Nanobody designs against a Lactobacillus 3-hydroxyacyl-[acyl-carrier-protein] dehydratase

The starting design was a 120-residue nanobody that could not be placed with any certainty on its target, a 3-hydroxyacyl-[acyl-carrier-protein] dehydratase from Lactobacillus. Nothing here was made or tested, and all structures and binding effects are predictions.

Target: MPINAAEIQSKLDCQPSLMLLDQVVVLDKDKQIIAQKSVSANEIYFQGHFPNNPVMPGVLLIESMVEAAKLMWDEPDLVLTQVKRGRFREMVKPGMQLTIKVIAKEKYSCQAEVLIAEKKACTADLSFRTE

Starting nanobody: QVQLQESGGGLVQAGGSLRLSCAASGSIDNNFAFDWDRQAPGKQRELVATIFPNGFTTYADSVKGRFTISRDNAKNTVYLQMNSLKPEDTAVYYCNAIEVKNGIVTNSYWGQGTQVTVSS

Predicted structure:
Amino acid sequence: MPINAAEIQSKLDCQPSLMLLDQVVVLDKDKQIIAQKSVSANEIYFQGHFPNNPVMPGVLLIESMVEAAKLMWDEPDLVLTQVKRGRFREMVKPGMQLTIKVIAKEKYSCQAEVLIAEKKACTADLSFRTE
Amino acid sequence: QVQLQESGGGLVQAGGSLRLSCAASGSIDNNFAFDWDRQAPGKQRELVATIFPNGFTTYADSVKGRFTISRDNAKNTVYLQMNSLKPEDTAVYYCNAIEVKNGIVTNSYWGQGTQVTVSS
Repeated sequence: MPINAAEIQSKLDCQPSLMLLDQVVVLDKDKQIIAQKSVSANEIYFQGHFPNNPVMPGVLLIESMVEAAKLMWDEPDLVLTQVKRGRFREMVKPGMQLTIKVIAKEKYSCQAEVLIAEKKACTADLSFRTE
Repeated sequence: QVQLQESGGGLVQAGGSLRLSCAASGSIDNNFAFDWDRQAPGKQRELVATIFPNGFTTYADSVKGRFTISRDNAKNTVYLQMNSLKPEDTAVYYCNAIEVKNGIVTNSYWGQGTQVTVSS
């Protein structure tokens, strides 16, 4: 069931100018989620850097996984407690389309990945607690 | 506004160590995450390490076990300890600070870079 940016914003109670997910294309509550993000040259995190090779910060790749996990469990107040096996494999640049996939493994534990087309750009195992 | 200044780069022999510093001017606190990136001549920029606001860290496979990212909020400084350096670690290293408030990214800042050269 697709979830658009307005619904994501409402569920996560976040400001639209800094959202890291544009849409949810698959949601199987408590089990898995697939979301998408189009990376624009106008994103705030590309400002303040002058080299002609802008790159999306790795921490934001992890944060996109966190936002997806919050939607998957319908728990907007989850607190990230652990990042394991975090790997950054491909550079994310303006103009790319990201696919964010999260698969639950245990209560508030998941495997997550960010893909560019079919290549894994970032992978991590995440754990959370409720607050 | 936060301004970032990297330092600690230089020339070192293979097998050696360097400690990079990323000093921030302006207020940083537990609301900031930091990345270290690097770019070698003619190569694409590579993400090296991340430290999250809650202190958790991640590393690129190429540096895991050799590099350690850390932060000292009292000194407004982030470090990259680089051990067992190899010639392929030669690059300009960049610090990036990401301000996150209430789970929302509010700002991103980049430093100017510091050169690390590892001789064989």

Numbering runs sequentially along each chain, without an antibody scheme. Every swap is in the nanobody. Each mutant was built on and compared with the working design, meaning the best one up to that point.

The first mutant, D35N/F56Y, removed a charge from CDR1 and added a hydroxyl in CDR2, at positions with no known target partners. Following these swaps, predicted binding was reduced. The placement stayed uncertain, so no contact explained the result.

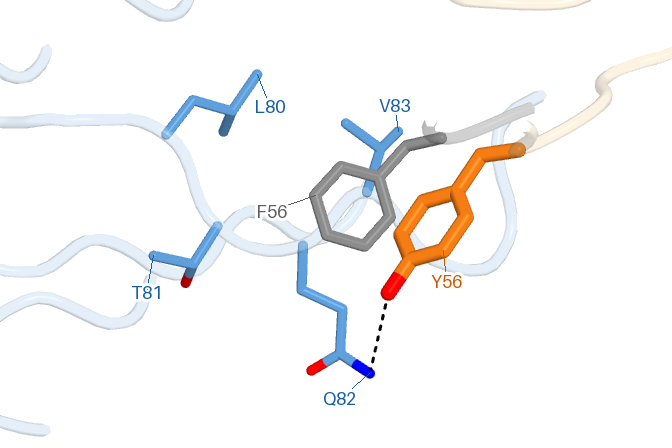
F56Y beside target L80 to V83, with the old side chain gray, the new one orange and target residues blue. The close-ups each come from a single predicted structure, whose polar contacts are dashed; the text counts only contacts that most of the models share.

T50H/F56Q/S108R changed two CDR2 residues and one in CDR3, again with no contacts to go on. The model indicated impaired binding. This mutant also lacked a reliable pose, and the starting design stayed in place.

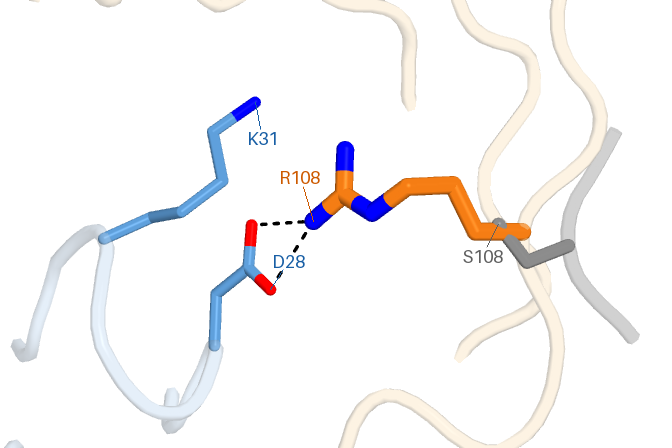
S108R near target D28 and K31, with the old binder laid onto the new pose.

A33L/F52L/S108D made a swap in each CDR of the unplaced starting design. It was likely a poorer binder. No dependable interface emerged to show why, and the swaps were dropped.

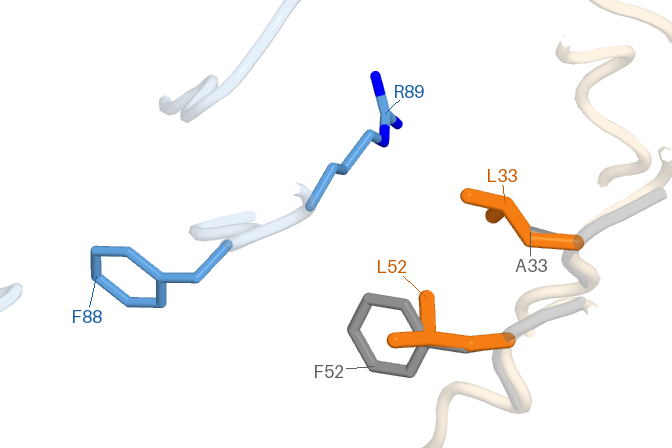
F52L and A33L near target F88 and R89, with the old binder laid onto the new pose.

T58A/G103A/S108N trimmed a CDR2 threonine and enlarged two CDR3 residues, none with an established contact. Modelled with the target, it seemed a stronger binder, and it became the working design. The nanobody now had a defined pose. A58 lay against target loop residues G86 and F88, A103 grazed target L18 and E67, and N108 rested on target Y45 and hydrogen-bonded to its backbone. A close-fitting methyl and a well-placed amide may both have helped, but no swap could be credited alone.

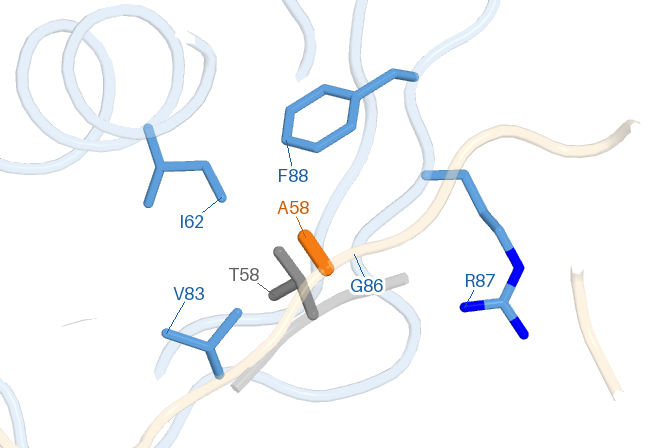
T58A among target I62, V83, G86, R87 and F88.

F56L/T57A altered CDR2 where F56 lay along the target strand from L80 to V83 and T57 brushed V83. Predicted binding was enhanced, and both swaps were kept. L56 and A57 met the same partners as before, while the nanobody's I98 gained target V59. Leucine may have fitted the strand more comfortably than a rigid ring, though T57A could also have contributed.

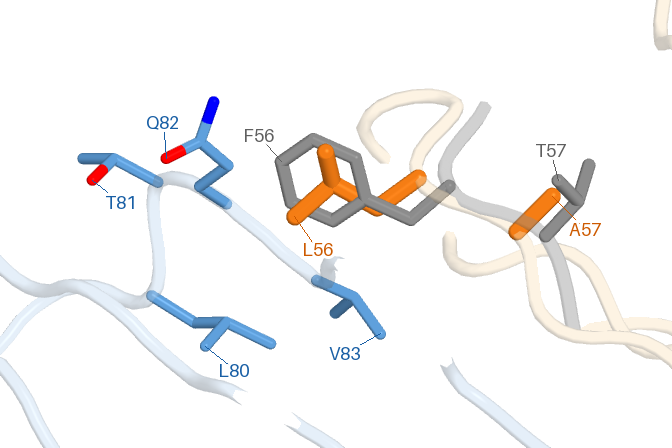
F56L and T57A along target L80 to V83.

I98R put a charge in CDR3 where isoleucine had covered target P57 and V59. The model returned greatly impaired binding. The pose was no longer reliable, probably because this nonpolar patch offered nothing to compensate for burying arginine. I98 stayed.

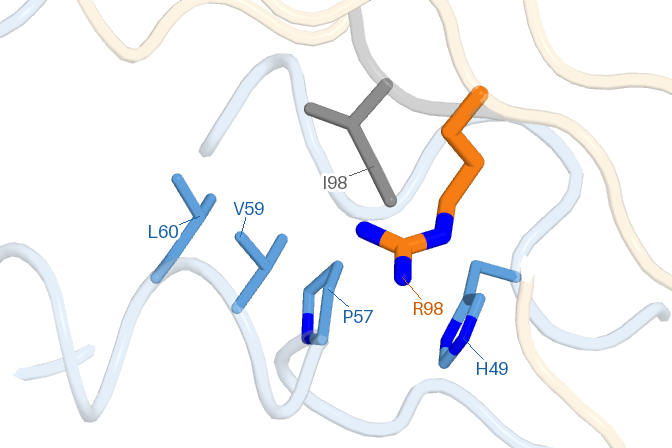
I98R with target H49, P57, V59 and L60.

L56R/A58V/I98L changed the residues facing the target's L80 to V83 strand, its G86 and F88, and its P57 and V59, respectively. This was likely a far poorer binder than the working design. It had no dependable placement. A charge on the strand, crowding at 58 or a change of shape at 98 could each have been responsible.

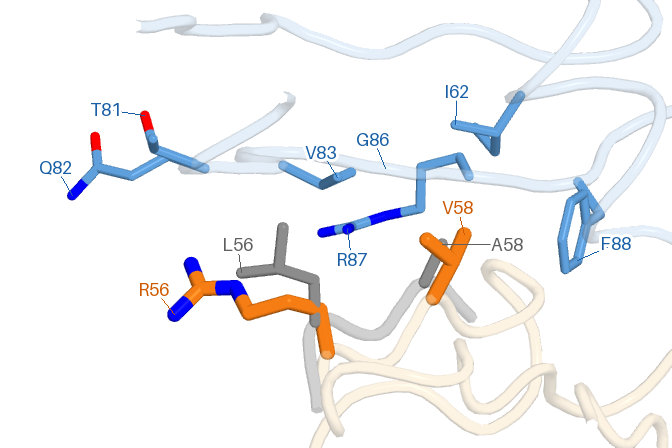
A58V and L56R near target I62, T81 to V83 and G86 to F88.

N54I/N108Y replaced two asparagines that hydrogen-bonded to the target backbone, N54 at L80 and N108 at Y45. The modelled variant appeared to bind more weakly and was set aside. I54 only skimmed target L80 and T81, and Y108 lay against target G48 and H49. The new contacts apparently did not repay the lost hydrogen bonds.

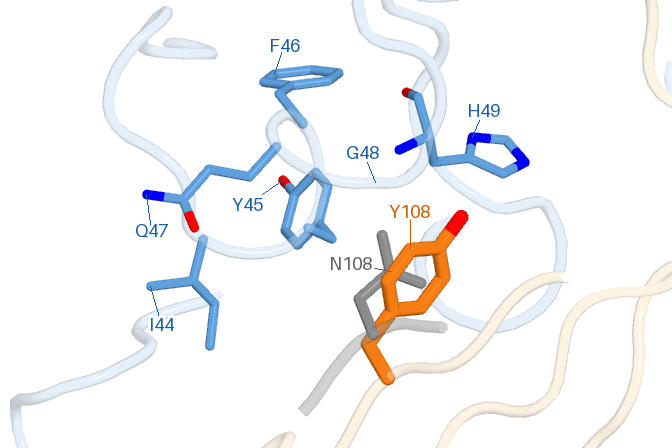
N108Y beside target I44 to H49.

N54T/N108F exchanged the same backbone-bonded pair for threonine and phenylalanine. Predicted binding was reduced, so the asparagines remained. T54 made no lasting contact, and F108 met target G48, H49 and P57. In the framework, D37 gained target F50, but Y94 lost it and L47 lost target G58. Again the missing hydrogen bonds were a plausible cause, though neither was tested separately.

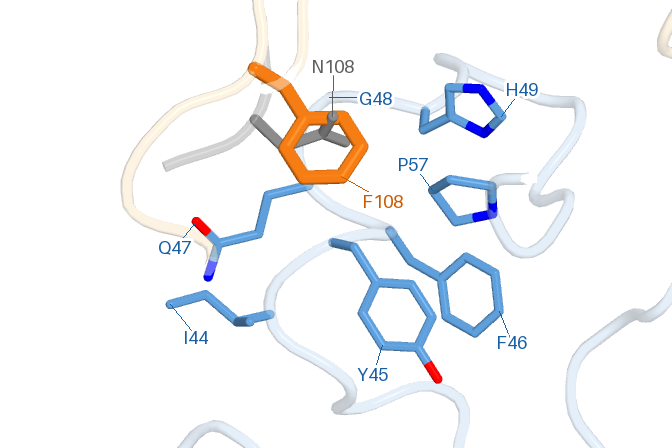
N108F with target I44 to H49 and P57.

F52I/A58Q/I104Y changed F52, which touched target V59, I62 and L80, along with A58, against G86 and F88, and I104, against Q15 and L18. The model showed severely impaired binding, and the mutant was discarded. Its pose was uncertain. As with valine earlier, a larger residue at 58 accompanied the loss, which suggested a tight space without proving one.

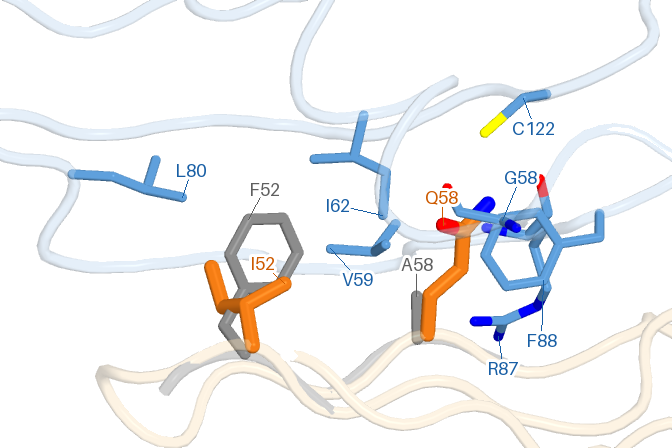
A58Q and F52I near target G58, V59, I62, L80, R87 and F88, with the variant laid onto the earlier design's pose.

I104G removed the CDR3 side chain that leaned on target Q15 and L18. The result was likely a better binder and became the working design. G104 had no persistent target contact, so new packing did not explain the gain. Glycine may have relieved crowding or let the loop turn more easily.

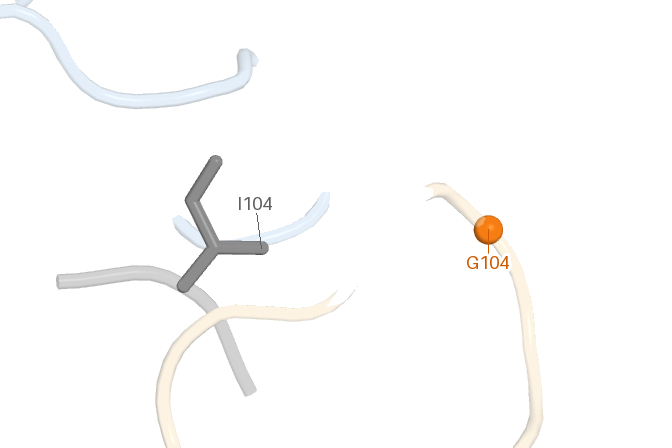
I104G, with the old binder laid onto the new pose and no target residue close enough to draw.

F52L/T106I replaced a CDR2 ring then touching target V59, I62, E63 and L80, and a CDR3 threonine that grazed target I44. In the modelled complex the variant seemed a stronger binder, and both swaps were carried forward. L52 kept only V59, and I106 lightly touched target L18 and I44. The nanobody's T50 gained a hydrogen bond to the V59 backbone, while its D61 lost target R87. The smaller residue at 52 may have let CDR2 settle closer, although F52L had been part of a poorer mutant before there was a defined pose.

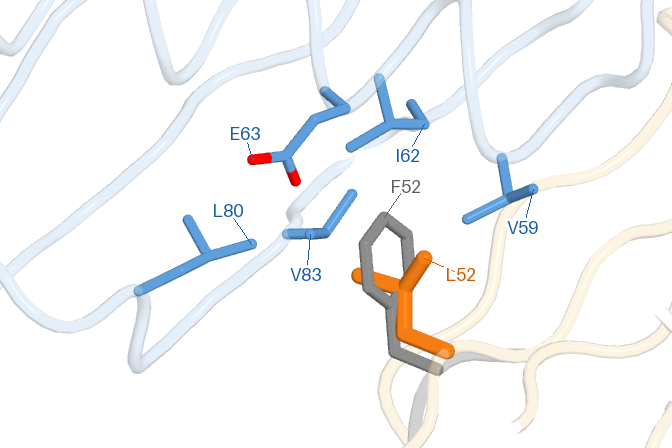
F52L with target V59, I62, E63, L80 and V83.

L52W/L56I changed the leucines resting on target V59 and on the L80 to V83 strand. Predicted binding fell, and the leucines were retained. W52 reached target V59 and I62 and hydrogen-bonded to E63, while I56 kept the strand contacts and D61 regained target R87. However, T50 lost target G58 and its bond to V59, and E46 lost target M91. The bulky indole may have propped CDR2 away from the helix.

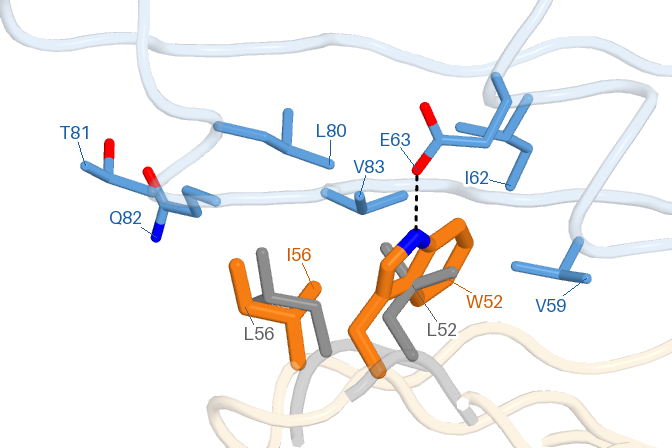
L56I and L52W with target V59, I62, E63 and L80 to V83.

L56V shortened the side chain spanning target L80 to V83. The model gave strongly impaired binding. V56 reached only V83, and a new contact between the nanobody's L52 and target I62 did not compensate. This lone swap suggested that position 56 needed enough length to cover the strand, and L56 stayed.

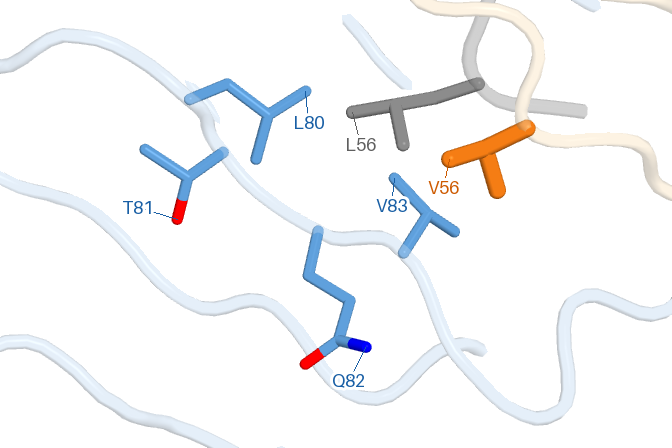
L56V against target L80 to V83.

L56F/I98Y/G104P placed rings at the strand contact, at the contact with target P57 and V59, and at the free CDR3 glycine. It was likely a much poorer binder and was not kept. F56 missed target L80, Y98 added packing and a hydrogen bond with target H49, and P104 brushed target Q15 and S17. T50 lost its hold on target G58 and V59, and W110 traded target F50 for G48. The extra bulk may have shifted the whole binding face.

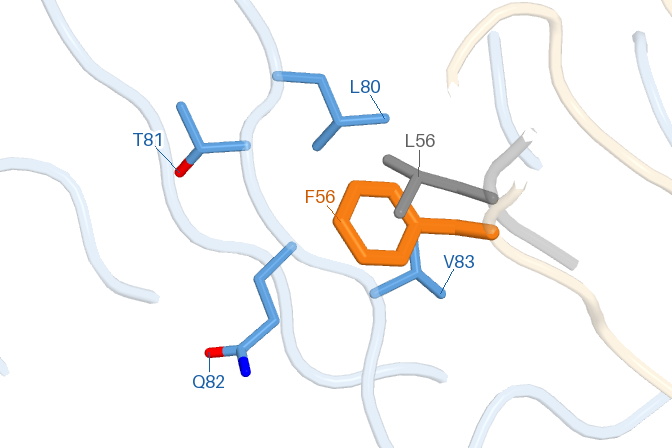
L56F alongside target L80 to V83.

I98W/V100L/G104Y enlarged three CDR3 residues, of which only I98, on target P57 and V59, had a steady contact. The modelled variant seemed a weaker binder, and the working design stood. W98 added target Y45, L100 grazed V59, and Y104 met C14 and L18 and bonded to the Q15 backbone. Although the nanobody's L52 gained target I62, T50 lost its hydrogen bond, L47 lost target G58 and Y94 lost target F50. Contacts gained by CDR3 apparently came at the expense of those elsewhere.

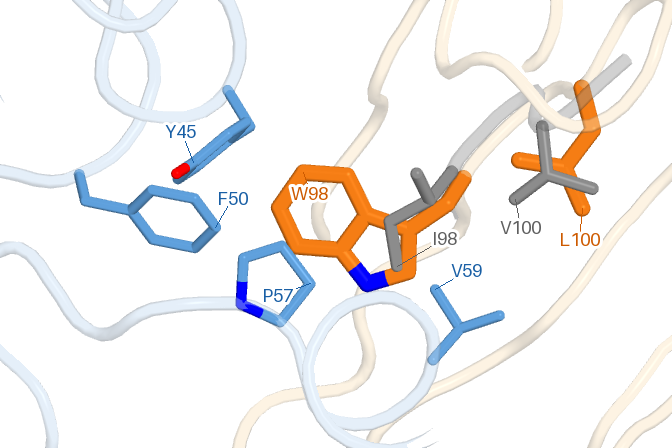
I98W and V100L with target Y45, F50, P57 and V59.

D35G/N108L removed two hydrogen-bonding side chains: D35 touched target P57 and bonded to the G58 backbone, and N108 bonded to the Y45 backbone. Predicted binding was sharply reduced, and both swaps were dropped. G35 had no steady partner, and L108 lay on target Y45 and P57 without a hydrogen bond. L47 gained target V55, but T50 lost G58 and V59. Losing several backbone anchors together probably outweighed the added nonpolar contact.

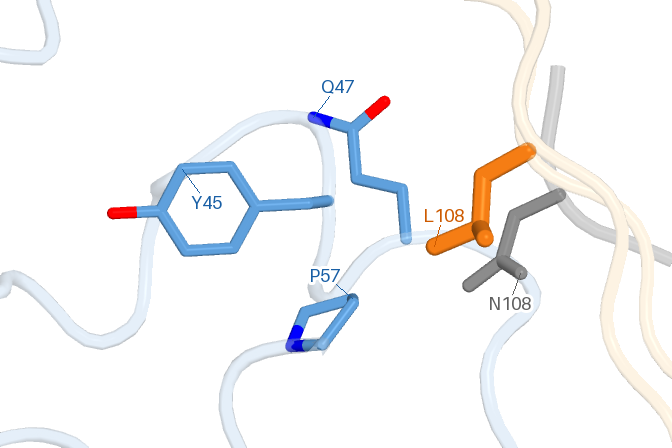
N108L near target Y45, Q47 and P57.

V100L/K101R/N102G changed a CDR3 stretch with no stable target contacts. The model indicated improved binding, and the swaps were kept. L100 lightly touched target V59 and L60, R101 lay on target L18, and G102 remained free. Framework R45 also gained target N53. Longer side chains beside a flexible glycine may have extended the interface without disturbing it, though their shares could not be separated.

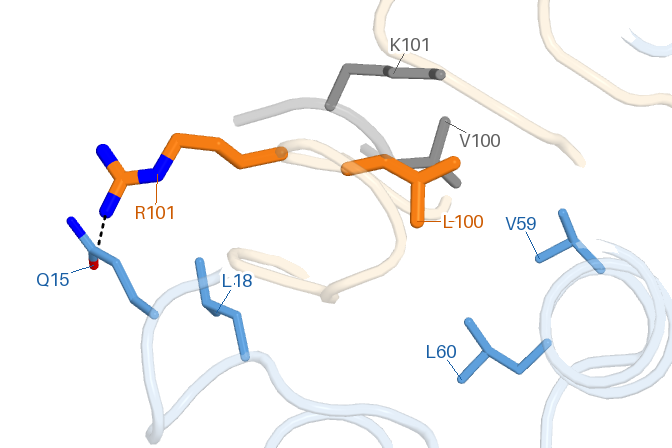
K101R and V100L with target Q15, L18, V59 and L60.

That mutant was the best design overall, predicted to bind far better than the start and with a confidently modelled interface. It carried F52L/F56L/T57A/T58A/V100L/K101R/N102G/G103A/I104G/T106I/S108N.

Final nanobody: QVQLQESGGGLVQAGGSLRLSCAASGSIDNNFAFDWDRQAPGKQRELVATILPNGLAAYADSVKGRFTISRDNAKNTVYLQMNSLKPEDTAVYYCNAIELRGAGVINNYWGQGTQVTVSS

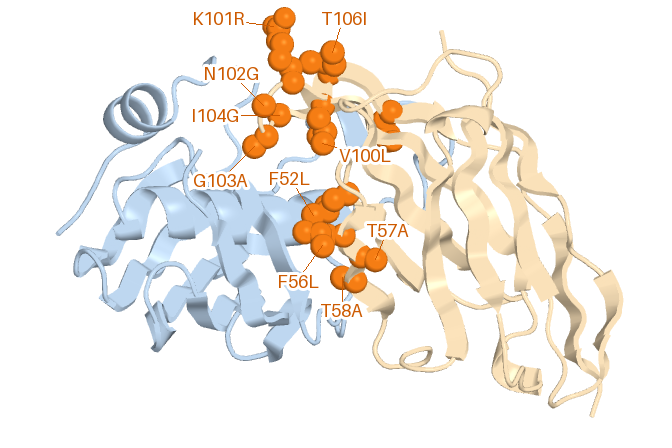
The final complex, with the target pale blue, the binder pale orange and side chains that differ from the start as orange spheres.

The predictions favored medium-sized aliphatic residues on this target's nonpolar surfaces: isoleucine at nanobody position 98 over target P57 and V59, leucine at 52 against V59 and I62, and leucine at 56 along the L80 to V83 strand. They favored little bulk at 58, where alanine faced target G86 and F88, and glycine at 104. Around these sat polar side chains bonded to the target backbone, with D35 at G58, T50 at V59, N54 at L80 and N108 at Y45.

The rest of CDR3 covered target L18, L20, I44, Y45 and L60, largely through R101, A103, V105 and I106. The framework also carried much of the modelled interface, though it was never varied. Its R45, Y94 and W110 surrounded target F50, L47 met target F88 and M91, and D61 formed salt bridges with target R87 and R89, while neighboring Y59 paired with the target backbone at G86 and F88.

The clearest things to avoid, each seen as a single swap, were arginine at 98 and shortening 56 to valine. Evidence from combined swaps also argued against enlarging 58, putting large rings at 52, 98 or 104, and trading backbone hydrogen bonds for nonpolar bulk. The predictions favored a close fit that preserved those bonds over simply touching more of the target.